# Nanobody mutations against Endozoicomonas acetolactate synthase

A leucine on a strand of acetolactate synthase from Endozoicomonas offers a binder both a hydrophobic side chain to rest against and a backbone to hydrogen-bond with. A tyrosine sits beside it, and a nearby helix presents a glutamate and a lysine.

Target sequence: MSSSQQSPKTNYSLTIQCHKKPEVMERLLRVVRHRGFDLESCSMSSSECGKMVSADLDVCSERPIEMLTSQIEKLYDVLYVRQPMAANTMTQESIF

Starting nanobody: EVQLVESGGGLVQAGGSLRLSCVASGIISSSDALAWYRQPPGNERDWVATINRHATKYADSVKGRFTVSRDNAKNTLYLQMNSLEPEDTATYYCWDYFNKIWGQGTLVTVSS

Here is the predicted structure of the unmutated complex.
Amino acid sequence: MSSSQQSPKTNYSLTIQCHKKPEVMERLLRVVRHRGFDLESCSMSSSECGKMVSADLDVCSERPIEMLTSQIEKLYDVLYVRQPMAANTMTQESIF
Amino acid sequence: EVQLVESGGGLVQAGGSLRLSCVASGIISSSDALAWYRQPPGNERDWVATINRHATKYADSVKGRFTVSRDNAKNTLYLQMNSLEPEDTATYYCWDYFNKIWGQGTLVTVSS
């Protein structure tokens, strides 16, 4: 019996520019979990000046990515969130 | 190719105001984030303000005095600077987070 209420999960890649604070990555990952997104991968790098962090997250969920990105963009230490096109296997081949 | 050009800098007395402009010569999405940074003489480049799709953010040293805004139809980022202090003396740069490019800078000198 198929359920018409279940949406397929979609993979998303996000790049997030933040101030370098001890807690910023914990806050980002907490938001991901609380908004119901599965974390598939996470990487971070610091700028040469040591004042900024760039985080790359791959997440997966049935929920619209805007439920996550809007909350991340509002976080005190987050400056910029970039989202390539929403991705499942078919959409990853598209120009974003 | 996107290029950023700042203008509006100059010499101003403490307590004065300036408005800086940063004009993009290429395509910039309205959803992209843009920022102002400044480099005081002999110091590192410091973040000043950012405008993204959902918020504007300011360094504590400029809150209440500076306002960032953008006009997407003109591909222009603005920085309104009020109640200027000598410590605001710097070369001001705009930054495009998506294209990862800097402008050439505009010098602001605040005399006491």

Numbering runs sequentially along each chain and follows no antibody scheme. In the starting design, CDR2 meets that leucine, Leu79, and the target helix bearing Glu73 and Lys74. CDR1 and CDR3 touch target Tyr80, while the framework reaches His19, Lys51, Met52 and Tyr76. All structures here are modeled, so every effect on binding is a prediction rather than a measurement.

## A33I

Binder Ala33, in CDR1, rests against target Tyr80. The binder with A33I is expected to bind far less avidly than the starting design. It has no reliable modeled placement, so its contacts are unknown, but the branched isoleucine may need more room than the tyrosine leaves.

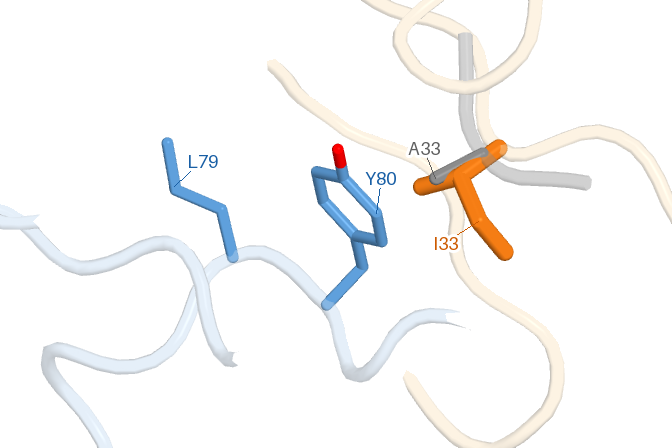
A33I near target Leu79 and Tyr80, with the old side chain gray, the new one orange and target residues blue. These views use one predicted model apiece and draw its polar contacts as dashes; the text counts only contacts that most of the models share.

## T50W

Thr50, in the binder's CDR2, lies against target Leu79. The predicted verdict on T50W is greatly reduced binding. No convincing complex emerges. Although tryptophan often pairs well with leucine, its large ring probably cannot fit in the space a threonine fills.

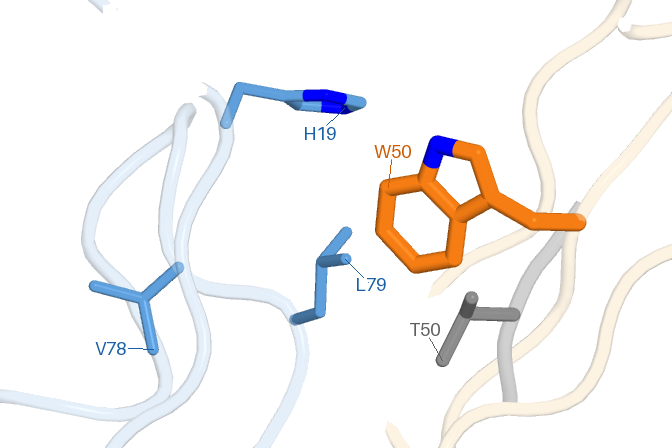
T50W with target His19, Val78 and Leu79.

## N52W/K57R

Both CDR2 residues hydrogen-bond to the target's backbone: Asn52 at Leu79, and Lys57 at Glu73, Leu75 and Val78. The N52W/K57R variant is predicted to bind far less avidly than the starting design, and its position on the target is uncertain. Backbone hydrogen bonds demand precise reach and direction, which either larger side chain could upset.

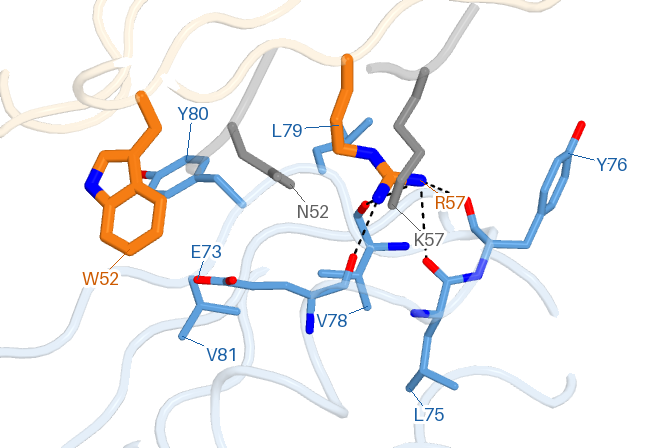
N52W/K57R beside target Glu73, Leu75, Val78 and Leu79.

## T50E

This mutation puts a negative charge where binder Thr50 touches target Leu79. In predicted binding, the advantage goes to the starting design by a wide margin. The variant cannot be placed with confidence, plausibly because burying a carboxylate against a leucine strips away its water without supplying a partner.

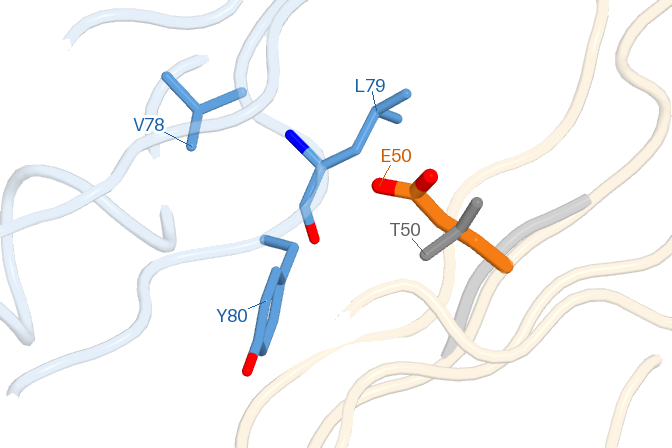
T50E laid onto the earlier design's pose, near target Val78, Leu79 and Tyr80.

## A33K/T50R

Long, positive side chains replace binder Ala33 and Thr50, which contact target Tyr80 and Leu79 respectively. Compared with the starting design, the variant's computed binding is judged far worse. No dependable arrangement is found. Bulk or charge at either position could be responsible.

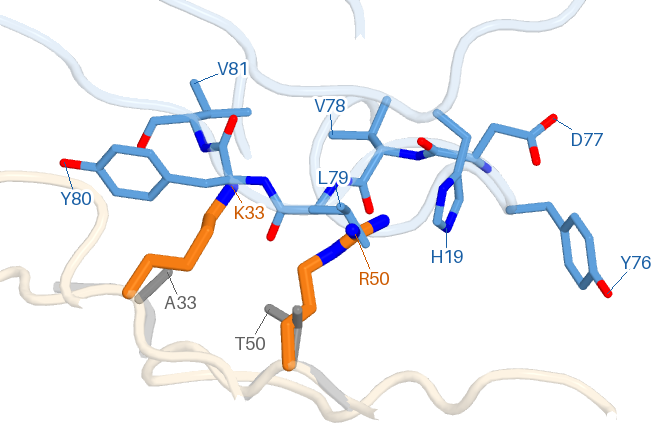
A33K/T50R laid onto the earlier design's pose, with target residues including Leu79 and Tyr80.

## Y97F/F98W

In CDR3, binder Tyr97 lies against target Gln17 and Tyr80, and binder Phe98 against target Arg82. With Y97F/F98W, the binder is expected to bind much less avidly than the starting design. Both positions remain aromatic, yet the modeled complex is unreliable. The cause may be the missing hydroxyl, the larger ring or both.

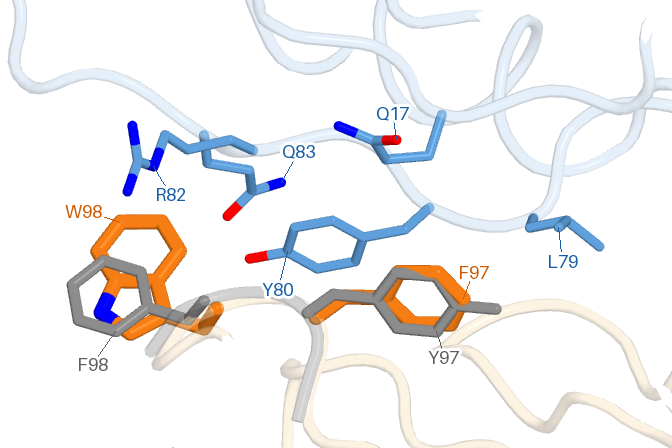
Y97F/F98W near target Gln17, Tyr80 and Arg82.

## T50K/Y97S

Binder Thr50, next to target Leu79, becomes lysine, while binder Tyr97, next to target Gln17 and Tyr80, becomes serine. The computed verdict is sharply reduced binding, with no trustworthy placement. Adding charge beside the leucine and removing an aromatic surface could each do harm.

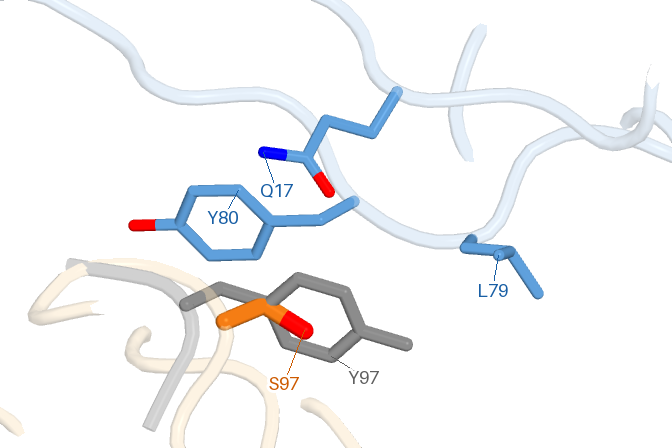
Y97S with target Gln17, Leu79 and Tyr80.

## F98S

Here a small polar side chain replaces the binder's Phe98 ring, which leans on target Arg82. The F98S variant is predicted to bind more avidly than the starting design, and it becomes the best design so far. Ser98 only grazes target Tyr80, so its own contacts do not explain the gain. Removing the ring may let CDR3 settle differently: binder Tyr97 now rests on target Leu79 and Tyr80.

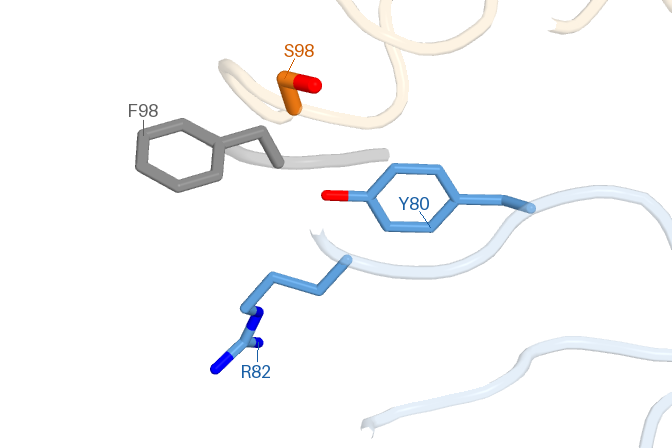
F98S near target Tyr80 and Arg82.

## N52K/S98Q

In the F98S design, binder Asn52 hydrogen-bonds to the target backbone at Glu73 and Leu79, and binder Ser98 brushes target Tyr80. Between N52K/S98Q and the best design so far, predicted binding strongly favors the latter. The variant's placement is unresolved. Losing the short amide's hydrogen bonds is a plausible cause, though Gln98 may contribute.

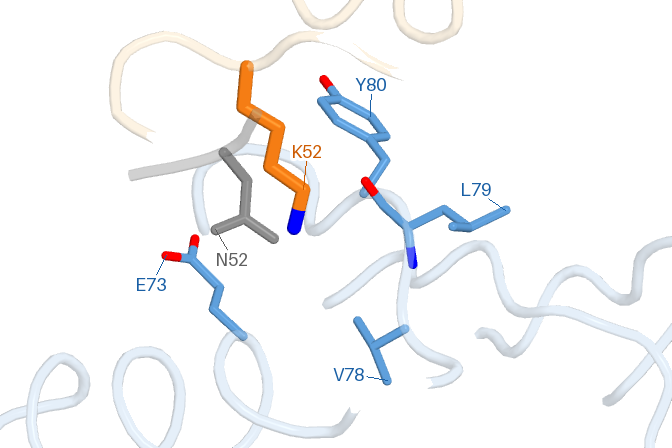
N52K with target Glu73, Val78, Leu79 and Tyr80.

## Y97M

Binder Tyr97 covers target Leu79 and Tyr80, and methionine offers a flexible hydrophobic substitute. Against the best design so far, the variant's modeled binding is judged much worse, and no credible complex is obtained. This single mutation suggests that hydrophobicity is insufficient here and that the flat ring, its hydroxyl or both matter.

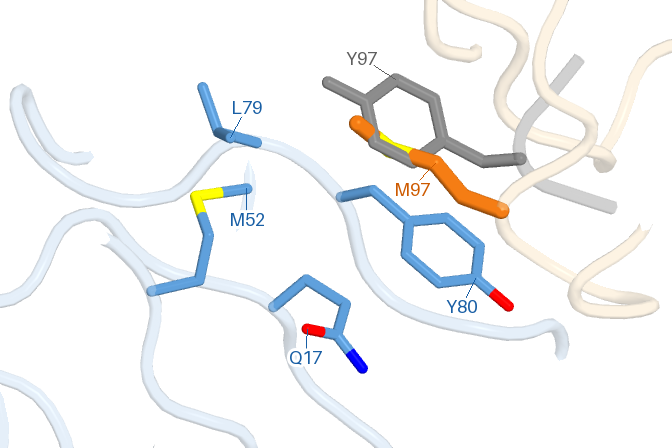
Y97M among target Gln17, Met52, Leu79 and Tyr80.

## A33G/K57Q

Binder Ala33 touches target Tyr80, while binder Lys57 bonds to the backbone of target Glu73, Leu75 and Val78. The binder with A33G/K57Q is expected to bind far less avidly than the best design so far.

Gly33 scarcely reaches Tyr80. Gln57 retains the lysine's contact with target Leu79, but of the backbone bonds it keeps only the one to Val78. Binder Trp47 gains contact with target Met52. Glutamine probably cannot replace an ammonium group that serves several carbonyls at once, although the lost alanine methyl may also count.

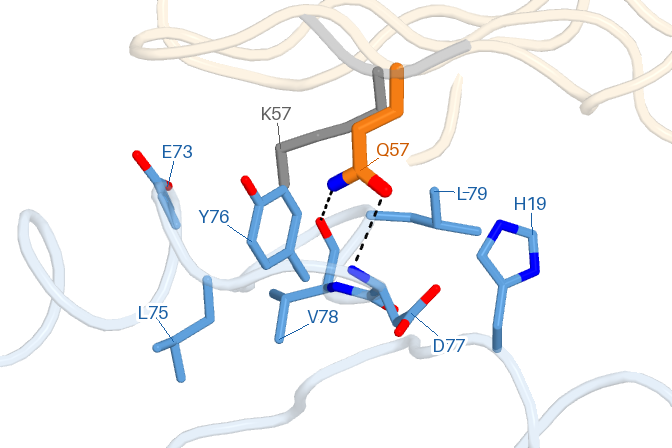
K57Q beside target Glu73, Leu75, Val78 and Leu79.

## K100Q

Binder Lys100, in CDR3, sits close to target Arg82, another positive charge. The predicted verdict on K100Q is essentially unchanged binding, and the mutation is not kept. Gln100 makes no lasting target contact. Elsewhere, binder Glu44 loses its salt bridge to target Lys51, and binder Arg53 its packing against target Glu73. These losses may offset any relief from repulsion.

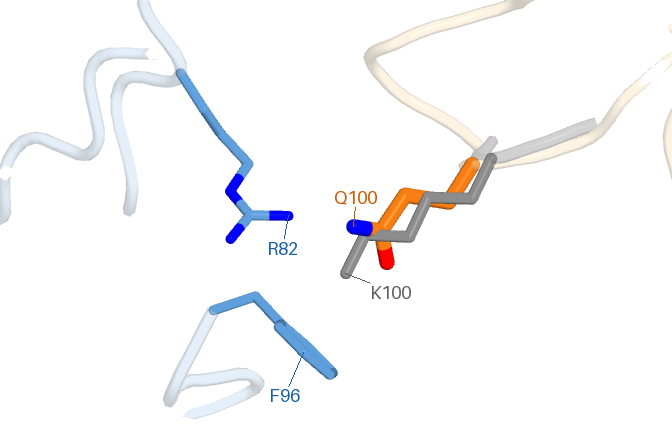
K100Q with target Arg82 and Phe96.

## Y58F

Binder Tyr58, in CDR2, has no persistent contact with the target. The Y58F variant is predicted to bind about as well as the best design so far and is not carried forward. Phe58 also stays clear of the target, so the hydroxyl appears to matter little to the interface.

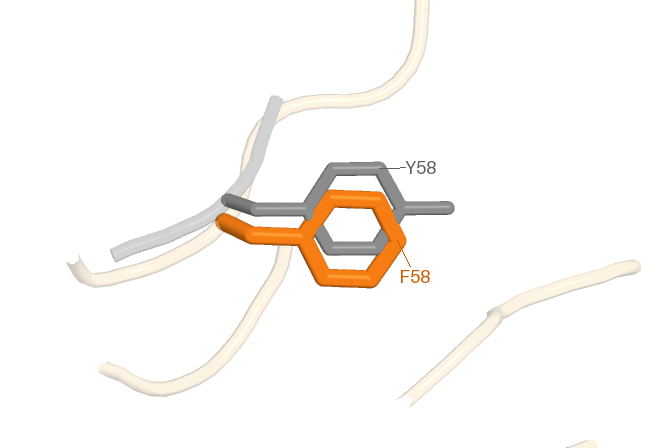
Y58F, with no target residue close enough to be drawn.

## R53K/Y97R

Binder Arg53, in CDR2, lies against target Glu73 and forms a salt bridge with it, while binder Tyr97 contacts target Leu79 and Tyr80. For R53K/Y97R versus the best design so far, the computed advantage lies heavily with the existing design. The variant finds no well-defined position. Losing Tyr97 is a reasonable suspect given Y97M, but the two mutations are not separated here.

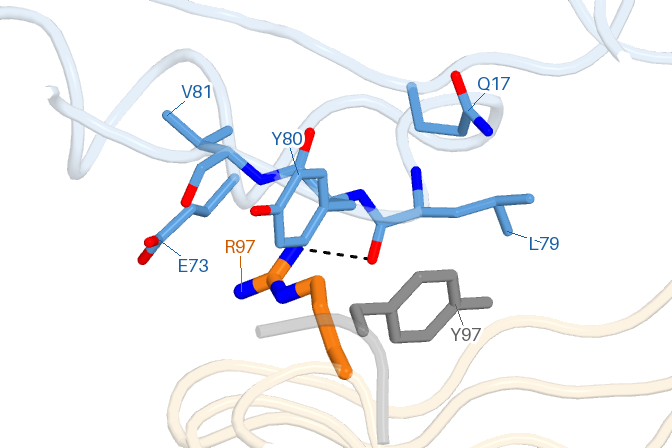
Y97R with target residues including Gln17, Leu79 and Tyr80.

## S31H/R53P

Binder Ser31, in CDR1, has no stable target partner, whereas binder Arg53 pairs with target Glu73. Compared with the best design so far, the S31H/R53P variant's predicted binding is judged better, and both mutations join F98S.

His31 touches target Gln83, Pro53 rests on Glu73 without a salt bridge, and binder Ser98 now sits against target Tyr80. The added packing may help, or proline may stiffen CDR2 in a suitable shape. Neither mutation can be credited alone.

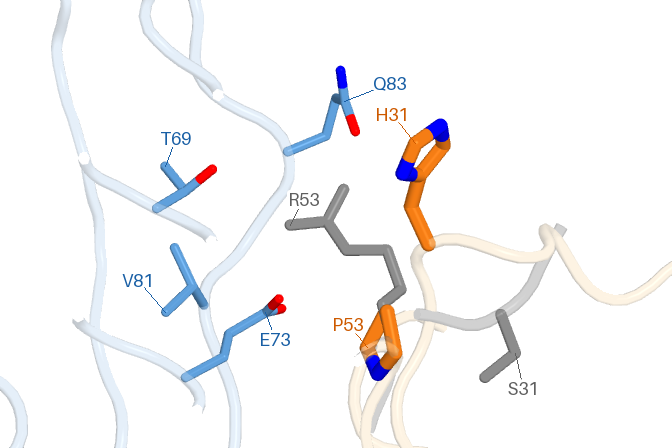
S31H/R53P with target Thr69, Glu73, Val81 and Gln83.

## H54S

Binder His54, in CDR2, faces the target helix, touching Ser70 and Lys74 and hydrogen-bonding to Glu73. The binder with H54S is predicted to bind more avidly than the best design so far, and the mutation is kept.

Ser54 preserves the hydrogen bond and fits against Glu73 and Lys74. The Ser70 contact disappears, as does the packing of binder Ser98 against target Tyr80. A compact hydroxyl may satisfy the glutamate with less crowding than an imidazole ring.

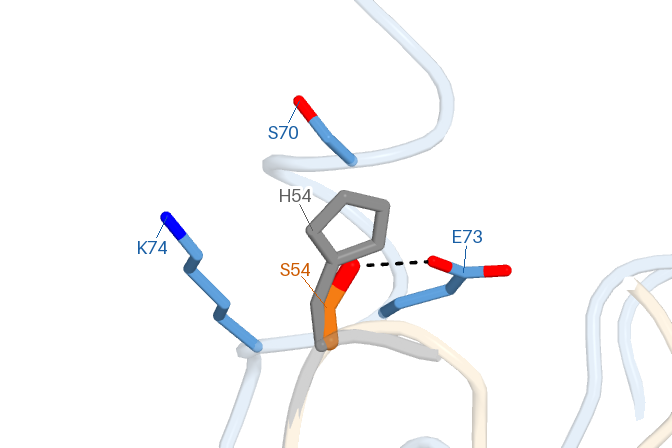
H54S beside target Ser70, Glu73 and Lys74.

## A33V

Valine adds branching where binder Ala33 meets target Tyr80. The modeled verdict on A33V is greatly reduced binding relative to the best design so far. Val33 still contacts Tyr80, but binder Tyr97 loses target Leu79, and the salt bridge between binder Glu44 and target Lys51 breaks. Even modest extra bulk here seems to shift the wider interface.

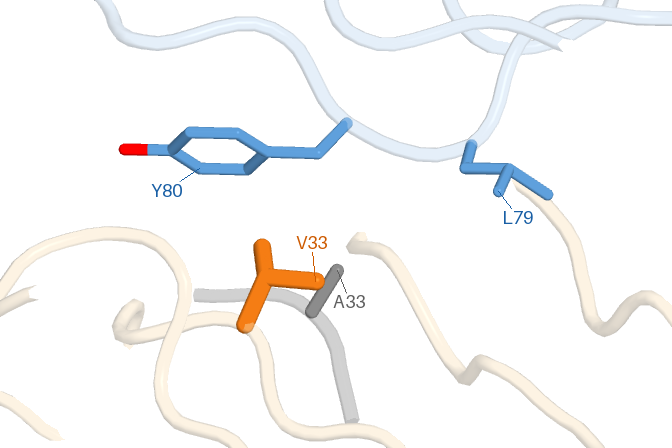
A33V near target Leu79 and Tyr80.

## S31H/R53P/H54S/F98S

The best design overall carries these four mutations. It is predicted to bind far better than the starting nanobody, and its interface is modeled with confidence.

Final sequence: EVQLVESGGGLVQAGGSLRLSCVASGIISSHDALAWYRQPPGNERDWVATINPSATKYADSVKGRFTVSRDNAKNTLYLQMNSLEPEDTATYYCWDYSNKIWGQGTLVTVSS

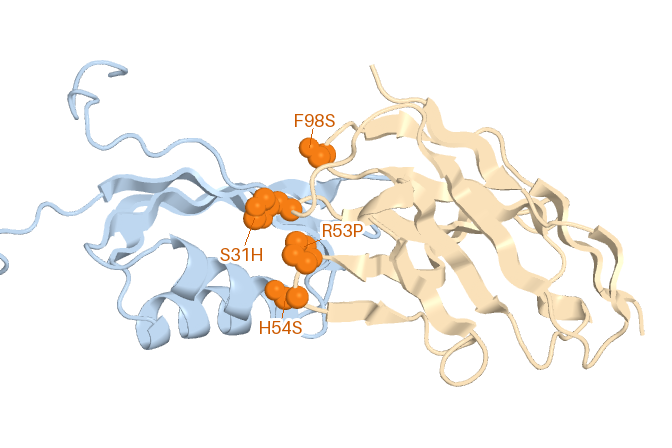
The whole final complex, with the target pale blue, the binder pale orange and side chains that differ from the start as orange spheres.

## What this target wants from a binder

The predictions favor a close fit around target Leu79 and Tyr80, supplied by binder Ala33, Thr50 and Tyr97. Position 33 suits a methyl group, position 50 a small uncharged side chain, and position 97 a tyrosine. They also favor keeping the binder's Asn52 amide and Lys57 ammonium group on the target backbone, although these residues are only ever mutated alongside others.

Against the target helix, the favored design uses compact residues: Pro53, a hydrogen-bonding Ser54 and Ala55. Serine is also preferred to phenylalanine at binder position 98. The framework adds contacts that no mutation tests directly, with Trp47 on target His19 and Leu79, Glu44 and Asp46 paired with target Lys51, and Lys63 bonded to target Tyr76.

The predictions argue against adding bulk or charge at binder positions 33 and 50, replacing Tyr97, or giving up the backbone hydrogen bonds. They favor preserving that center and using smaller side chains around it, at positions 54 and 98.